Refining a Minibinder Against an Acyl-CoA Thioesterase, Step by Step

The target is a bacterial acyl-CoA thioesterase, a member of a family of enzymes that cut the thioester bond joining an acyl chain to coenzyme A. The sequence used here may be one domain of the protein. The binder is a small protein of 73 residues.

Target sequence: MTEHAEFVVEIPFHDIDLMRVVWHGHYYKYFELARTELFRRHHLDIDQMKELGLMFPVIESHCRYVSSLKYGETAVIRARMVEVEYRLKVTYQVFEATTERRVAKGYTIQVAVNAETGEMHMATPPVIRDLFEA

Starting design: EKEAERSIRFSGLPEANEKNLPLWKLEIDGKKFKPVSASVEDGKFIVTFVSEDGTLKATVNLPPEFSIEVEPQ

This is the structural model for those sequences.
């Protein structure tokens, strides 16, 4: 049973420019929005992170672009948690809302860090891991 | 070749500093970047990369938000 969260983005004019690499970078912002919704569904929002004294920096990411999005199109970003034991790995699929054309796919890997000491946890704290396990 | 042109791949560490800077990697559309500096600004870790051919500069911002911005130089 795959759990996922979706976030819908209407492509703003400012996200589309002549520099393709900068445009590619906007997908990571879209990934973050969908991941935030996924985390909220599992009761891990910013207040919970602060209460637990944890941060979750991204330590790896990849995005592959299959087709372009144009002004006026709407992106749907689907995020799924696929690993929680040692790191938090989230996969993403991006498609155009009307045609369901695949636009991009990728993943991020985050690690739990003690917010006070900066120390990286070797494994995801159980209190966090339990939030995502069914 | 053509397939690699449409991707971004990044790896790094929970924080950025001068000593761990060589461990950071960034590749955009098949073009490799090397890290050249790390700083902390407004509580964010910022790592600056330059493409190996010297024509592009990339700025990677880390928690609480993650973003990559690229510009010519």

Every structure and every outcome below is a model's computed opinion of the interface; nothing was measured at the bench.

In the starting model, the binder's first strand lay beside the target strand that runs from Ile59 to Tyr65. Binder residues Arg6, Ile8, Phe10 and Gly12 made backbone hydrogen bonds with target residues Tyr65, Cys63, Ser61 and Ile59. Between them, the side chain of Arg9 hydrogen-bonded to the target's His62. Ile8, Phe66 and Ile68 gathered around the target's Tyr28, Pro14 sat among Ile59, Val111, Val113 and Met120, and Pro63 rested against Met55 and Pro57. Each step below changed a few residues at once and was compared with the running best, which at first was this design.

Step 1. Here's the takeaway for K31I, F45W and P63S: predicted binding improved, and all three mutations were carried forward as the new running best. Residue 31, on strand 3, had no steady target contact before or after. On strand 4, Phe45 had none either, but Trp45 lay against the target's Met55, Val113 and Gly118. On strand 5, Ser63 kept Pro57 and gave up Met55, while neighboring Leu62 gained a backbone hydrogen bond with Val58. Tryptophan's larger aromatic surface probably helped, though the mutations were not separated.

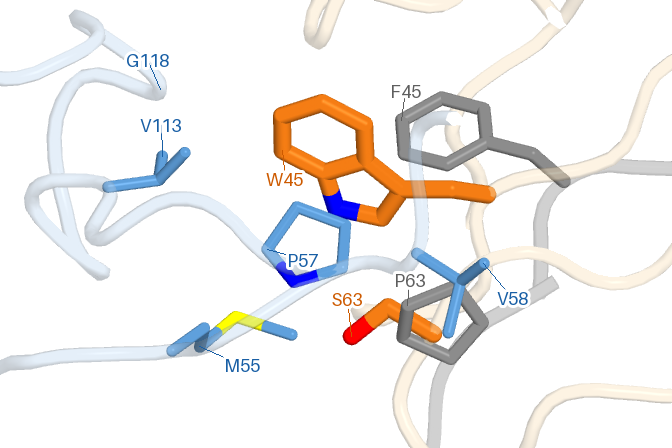
Close-up of P63S and F45W near target residues Met55, Pro57, Val58, Val113 and Gly118, with old side chains in gray, new ones in orange and the target's residues in blue. These views use one predicted model apiece and draw its polar contacts as dashes; some don't hold up in repeat predictions, and the text doesn't count them.

Step 2. I'd call the set F10A, L62Y and V70I a clear loser for binding the target, with a large predicted drop; the running best stayed. Phe10, on strand 1, had packed against the target's Ile59 and Glu60 and paired with Ser61 through the backbone. Leu62 had paired with Val58, and Val70, on strand 6, had no steady contact. The variant could not be placed reliably, so its new contacts are unknown. One likely cost was the loss of phenylalanine's broad nonpolar ring, which alanine cannot replace.

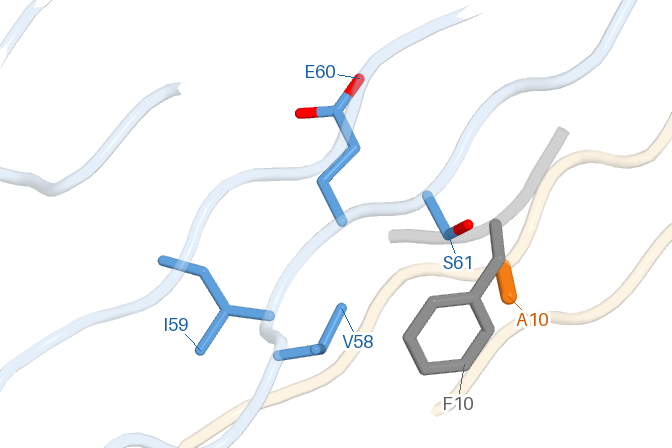
Close-up of F10A with target residues Val58, Ile59, Glu60 and Ser61.

Step 3. Basically, E3Y, E5D and I8L together pushed predicted binding downward, so they were dropped. In the loop before strand 1, Glu3 had hydrogen-bonded to the target's Ser68; Tyr3 only packed against it. Glu5 had formed a salt bridge with Arg64, and Asp5 made no steady contact. Leu8 kept Ile8's packing on His24, Tyr28 and Tyr65 and its backbone pairing with Cys63, and added a backbone hydrogen bond to Tyr28. Aspartate carries the same charge as glutamate on a shorter side chain, which may be why the salt bridge disappeared.

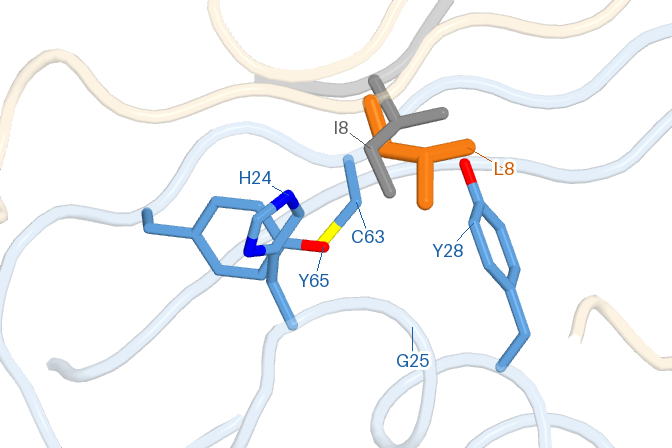
Close-up of I8L with target residues His24, Gly25, Tyr28, Cys63 and Tyr65.

Step 4. With E15Y and E65F, the binder appeared, by prediction, to bind the target about as tightly as before, and the running best was kept. Both positions are in loops. Glu15 had only grazed the target's Gly118 and Glu119, whereas Tyr15 hydrogen-bonded to the backbone of Met120. Glu65 had packed against the target's Glu32 despite their matching negative charges; Phe65 removed that repulsion but made only slight contact. The gain at 15 and the weaker contact at 65 may have offset each other.

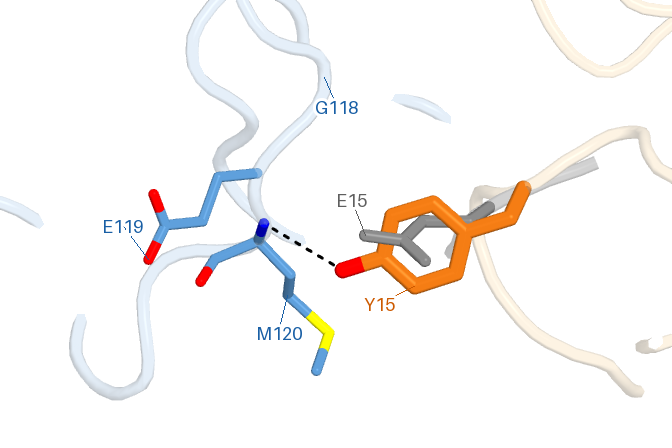
Close-up of E15Y with target residues Gly118, Glu119 and Met120.

Step 5. R9I, S11N and G12F in the binder, when compared with the running best, produced far looser predicted binding, and none was kept. Arg9 had hydrogen-bonded to the target's His62 and packed on it, Ser11 had rested on Glu60, and Gly12 had paired with Ile59 through the backbone. No trustworthy pose emerged for the variant, so the fate of these contacts is uncertain. Isoleucine's side chain cannot hydrogen-bond, so the link to His62 was probably one of the losses.

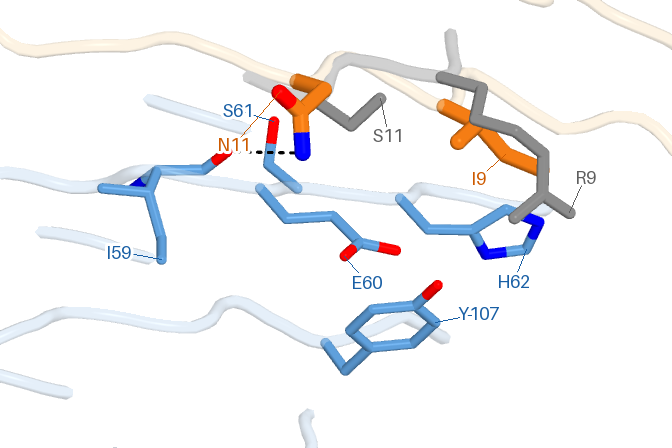
Close-up of R9I and S11N with target residues Ile59, Glu60, Ser61, His62 and Tyr107.

Step 6. The predicted interaction between the target and the I8V, L62Y and S63R variant suffered badly, and the running best stood. Ile8 had packed on the target's His24, Tyr28 and Tyr65, Leu62 had paired with Val58, and Ser63 had touched Pro57. Again the model gave no dependable placement. The set put two much larger side chains next to each other on strand 5, and crowding there is a plausible cause. L62Y had also been part of the failed set in step 2, but neither step isolates it.

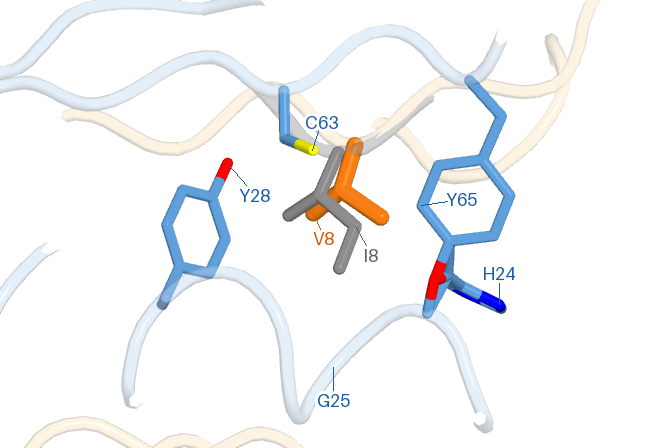
Close-up of I8V with target residues His24, Gly25, Tyr28, Cys63 and Tyr65.

Step 7. Here's the takeaway for S11H, F66I and I68W: predicted binding deteriorated sharply, and the mutations were discarded. Phe66, in the loop before strand 6, had packed on the target's Tyr28, Val58 and Ser61. Ile68, on that strand, had also leaned on Tyr28, and Ser11 had touched Glu60. The variant's pose was too uncertain to read. Isoleucine lacks the aromatic ring that Phe66 had set against Tyr28, which may have contributed.

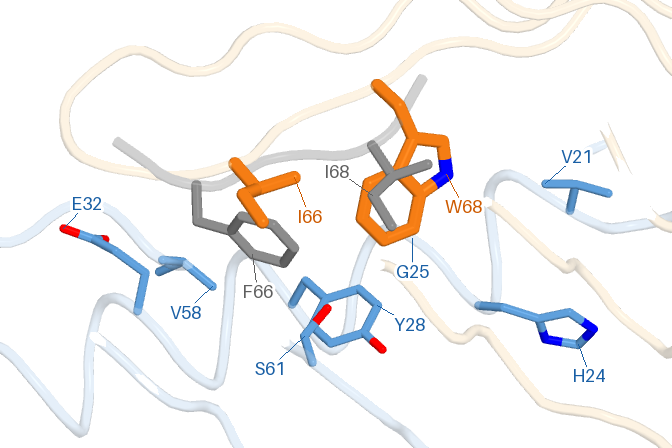
Close-up of F66I and I68W with target residues Val21, His24, Gly25, Tyr28, Glu32, Val58 and Ser61.

Step 8. I'd call R6Q, I8V and R9A, taken together, a loser for binding the target, again by prediction, and the running best did not change. Gln6 kept both the backbone pairing with the target's Tyr65 and the packing on it. Val8 lost His24 but held Tyr28, Tyr65 and the pairing with Cys63, and gained a backbone hydrogen bond to Tyr28. Ala9 lost the hydrogen bond to His62 and only skimmed that area, while Pro14 picked up Pro57. The likeliest cost was at position 9, where alanine's small, nonpolar side chain cannot hydrogen-bond.

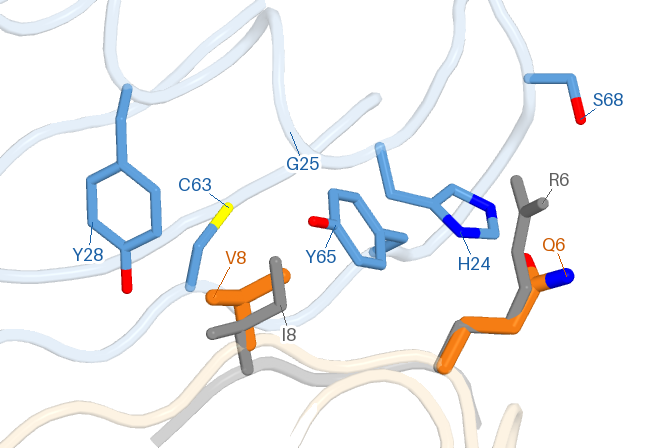
Close-up of I8V and R6Q with target residues His24, Gly25, Tyr28, Cys63, Tyr65 and Ser68.

Step 9. Basically, L62I and E65L pushed predicted binding upward, and both joined the running best. On strand 5, Ile62 kept the backbone pairing with the target's Val58 and added packing on Pro57. In the following loop, Leu65 still packed on Glu32, but without the negative charge that Glu65 had held close to it. Trp45 lost its touch on Gly118. Relief of the like-charge repulsion may have helped, although the two mutations were never tested apart.

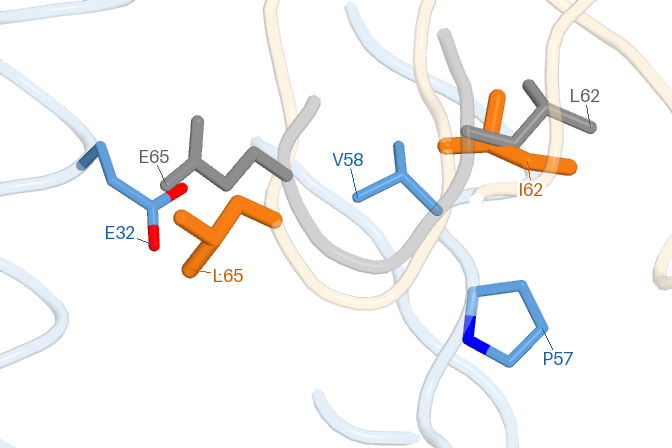
Close-up of L62I and E65L with target residues Glu32, Pro57 and Val58.

Step 10. With E15V, A16N and P22D, the binder appeared, by prediction, to bind the target about as tightly as before, so the running best stayed as it was. All three are loop positions with no steady target contact before or after. Elsewhere, Pro14 gained packing on the target's Pro57 while Phe10 lost Glu60. Positions this far from the target would be expected to matter little.

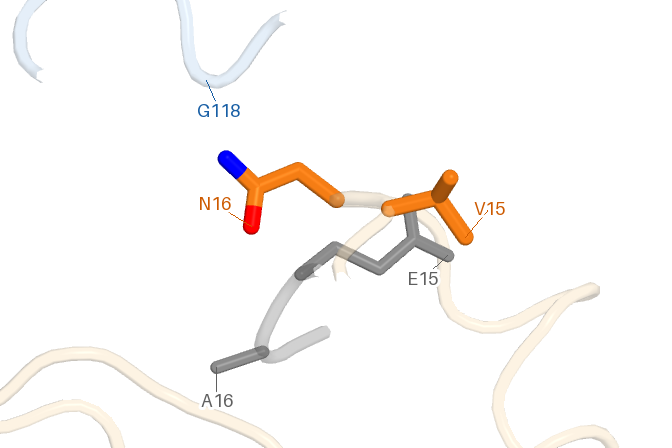
Close-up of E15V and A16N with target residue Gly118.

Step 11. R9T, D29Q and P72K in the binder, when compared with the running best, produced looser predicted binding and were not kept. Thr9 held the hydrogen bond to the target's His62 but lost the packing. Asp29, in a loop, had hydrogen-bonded to His24 and packed on it; Gln29 made the same kinds of contact with Tyr65 instead. Lys72 lost a faint touch on Met19. Ile8 gained a backbone hydrogen bond to Tyr28, and Phe10 lost Ile59. Threonine's smaller side chain offers less surface to His62, which may be part of the cost.

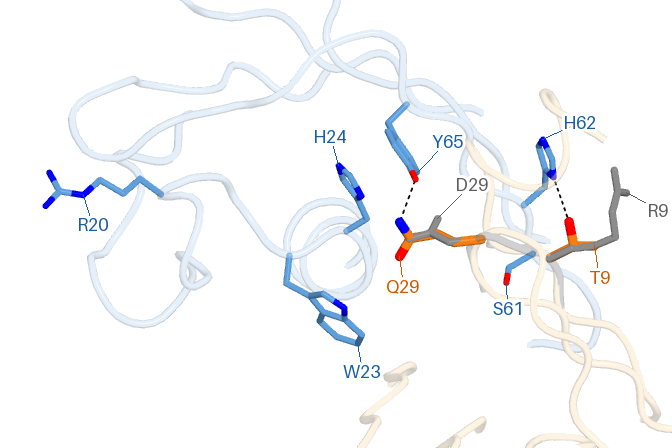
Close-up of D29Q and R9T with target residues Arg20, Trp23, His24, Ser61, His62 and Tyr65.

Step 12. The predicted interaction between the target and the A4G, P22D and W24F variant benefited, and all three mutations entered the running best. They lie in loops, and none of these residues held a steady target contact before or after. The contacts therefore do not explain the gain. P22D had made no clear difference as part of step 10, but that does not show which mutation mattered here.

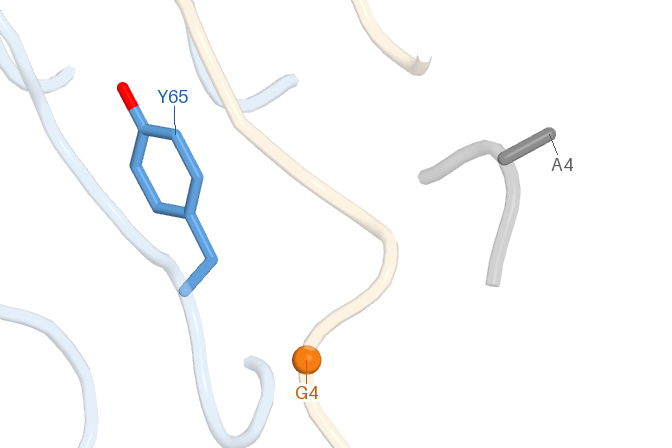
Close-up of A4G near target residue Tyr65, with the old binder laid onto the new pose.

Step 13. Here's the takeaway for E15V, A16N and T48V: predicted binding deteriorated, and the set was dropped. Positions 15 and 16 are in a loop and 48 is on strand 4, all without steady target contact in either version. Elsewhere, Ile28 gained the target's Val21, while Phe10 lost Glu60 and Val70 lost Trp23. These small shifts do not clearly account for the result. E15V and A16N had been part of a roughly neutral set in step 10, which puts some suspicion on T48V without proving it.

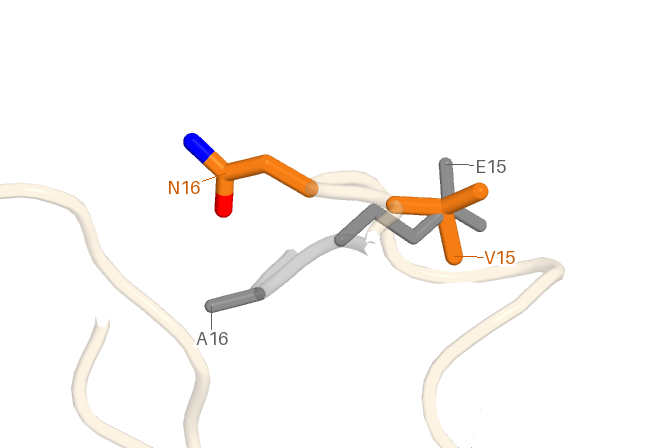
Close-up of E15V and A16N, where no target residue lies close enough to be drawn.

Step 14. I'd call L13T, N17M and T48V a heavy loser for binding the target, as predicted, and the running best held. Leu13, in a loop, had just grazed the target's Ile59, and Thr13 did not reach it. Positions 17 and 48 touched nothing steadily. The larger losses came elsewhere: Arg6 lost its hydrogen bond to Ser68, Arg9 lost the one to His62, and Phe10 lost Ile59. Swapping leucine for the smaller, more polar threonine may have unsettled this region, but T48V was present here too.

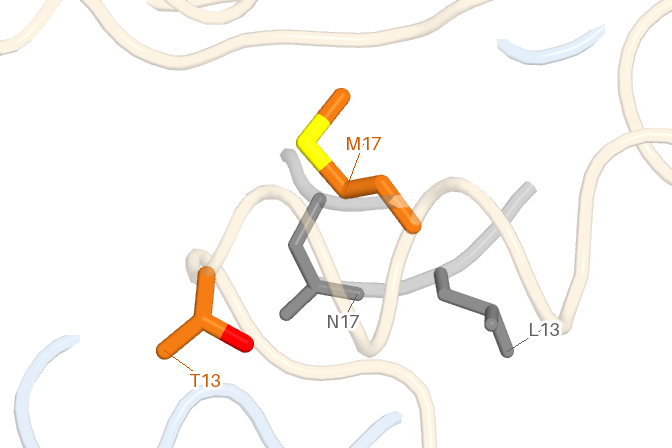
Close-up of L13T and N17M, with the old binder laid onto the new pose and no target residue close enough to be drawn.

Step 15. Basically, K2E, G4F and L65F pushed predicted binding downward, and none was carried forward. Residue 2 had no steady contact in either form. Phe4 brushed the target's Tyr65 and Val66, where Gly4 had touched nothing. Phe65 packed on Glu32 just as Leu65 had. Arg6, however, lost its hydrogen bond to Ser68. The bulk of Phe4, two residues away in the chain, may have disturbed it.

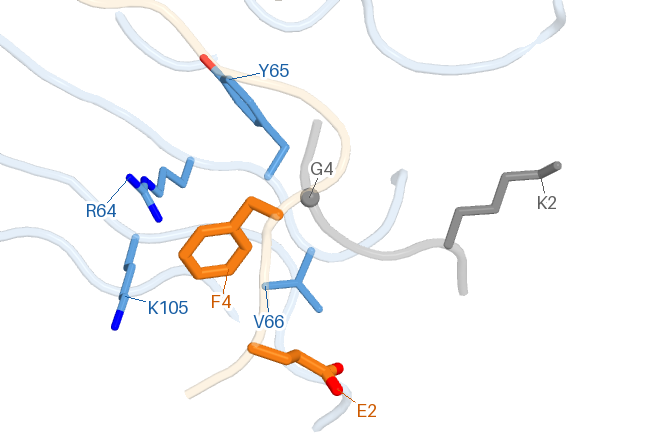
Close-up of G4F and K2E with target residues Arg64, Tyr65, Val66 and Lys105.

Step 16. With G4I, S11F and I62M, the binder appeared, by prediction, to bind the target less tightly, so the running best remained. Ile4 made no steady contact. Phe11, on strand 1, packed on the target's Glu60, which Ser11 had only grazed. Met62 kept both the packing on Pro57 and the backbone pairing with Val58. Meanwhile Phe10 lost Val58 and Glu60. A bulky ring at 11 may have displaced its neighbor Phe10.

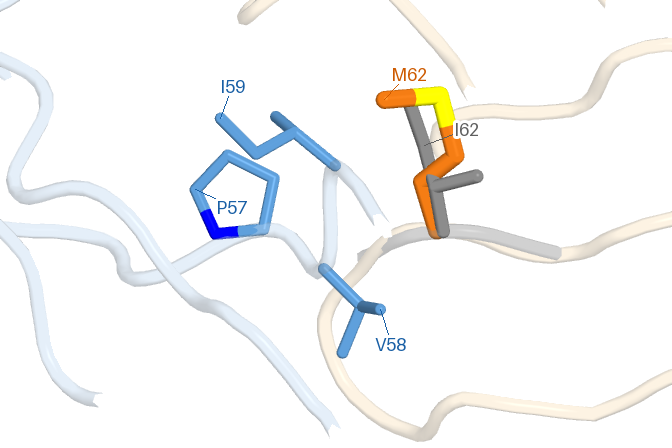
Close-up of I62M with target residues Pro57, Val58 and Ile59.

Step 17. E1S, F10Y and W45V in the binder, when compared with the running best, produced looser predicted binding and were rejected. Residue 1 made no steady contact. Tyr10 kept the target's Ile59 and Glu60 and the pairing with Ser61, but lost Val58. Val45 lost Trp45's packing on Met55 and Pro57. Elsewhere, Arg6 gained His24, Pro14 gained Pro57 and Ile28 gained Val21, while Ser7 lost Arg64, Ile62 lost Pro57 and Val70 lost Trp23. Valine is much smaller than tryptophan, which probably explains the gap at 45.

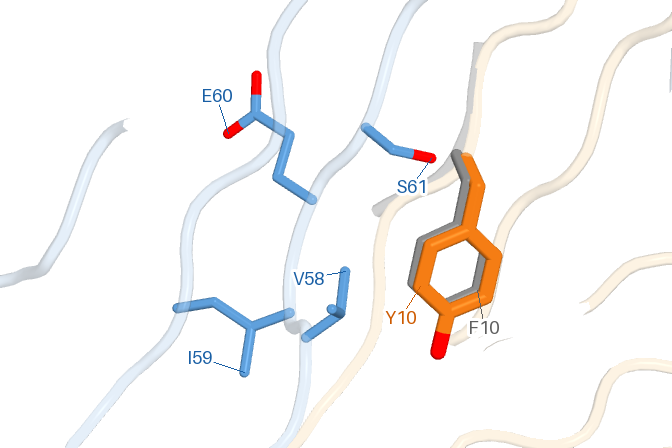
Close-up of F10Y with target residues Val58, Ile59, Glu60 and Ser61.

Step 18. The predicted interaction between the target and the E1V, F10N and F66P variant suffered severely, and the running best was left unchanged. Phe10 had packed on the target's Val58, Ile59 and Glu60, and Phe66 on Tyr28, Val58 and Ser61. The model could not settle on a pose, so the replacement contacts cannot be read. Losing two aromatic side chains from a largely nonpolar surface is a likely cause.

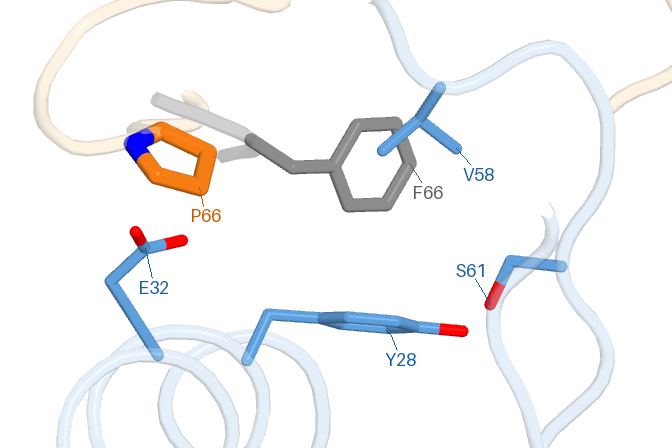
Close-up of F66P with target residues Tyr28, Glu32, Val58 and Ser61, the variant laid onto the earlier design's pose.

The overall best was therefore the design reached at step 12, which combines K31I, F45W, P63S, L62I, E65L, A4G, P22D and W24F. It was predicted to bind far better than the starting design, and its modelled interface was a confident one.

Final design: EKEGERSIRFSGLPEANEKNLDLFKLEIDGIKFKPVSASVEDGKWIVTFVSEDGTLKATVNISPLFSIEVEPQ

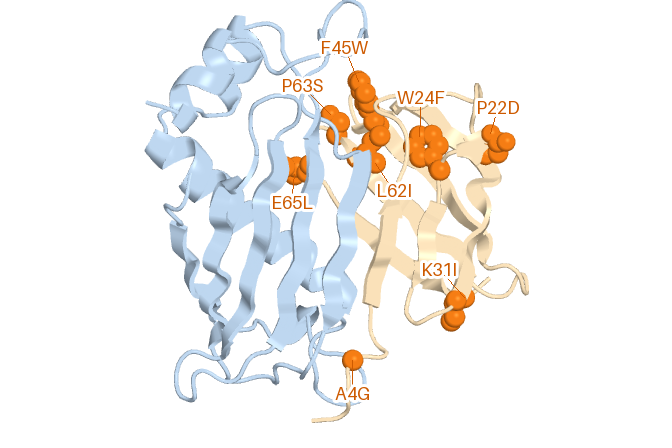
The whole final complex, with the target in pale blue, the binder in pale orange and the side chains that differ from the start as orange spheres.

What does this target want from a binder? The predictions favor a first strand that pairs with the target's Ile59 to Tyr65 strand and carries the right side chains. Position 10 favors phenylalanine: alanine, tyrosine and asparagine all appeared in weaker sets. Position 9 favors arginine, which both hydrogen-bonds to His62 and packs on it; isoleucine, alanine and threonine all came with losses. Position 8 suits isoleucine, although leucine and valine kept most of its contacts and were never tested alone.

Around Pro57 and Tyr28, the predictions favor nonpolar side chains of fitting size: tryptophan at 45, isoleucine at 62, phenylalanine at 66 and probably isoleucine at 68. Tyrosine at 62 appeared in two sets that fell badly. Near the target's Glu32, an uncharged residue such as leucine at 65 looks preferable to glutamate, while aspartate at 29 suits His24.

Avoid trading the aromatic residues at 10, 45 and 66 for small or polar ones, and be wary of bulk at positions 4 and 11. Distance from the target is no guarantee of safety either, since both sets containing T48V weakened the prediction without 48 touching the target. Because mutations were always tested in groups, these are leanings to check one at a time, not settled rules.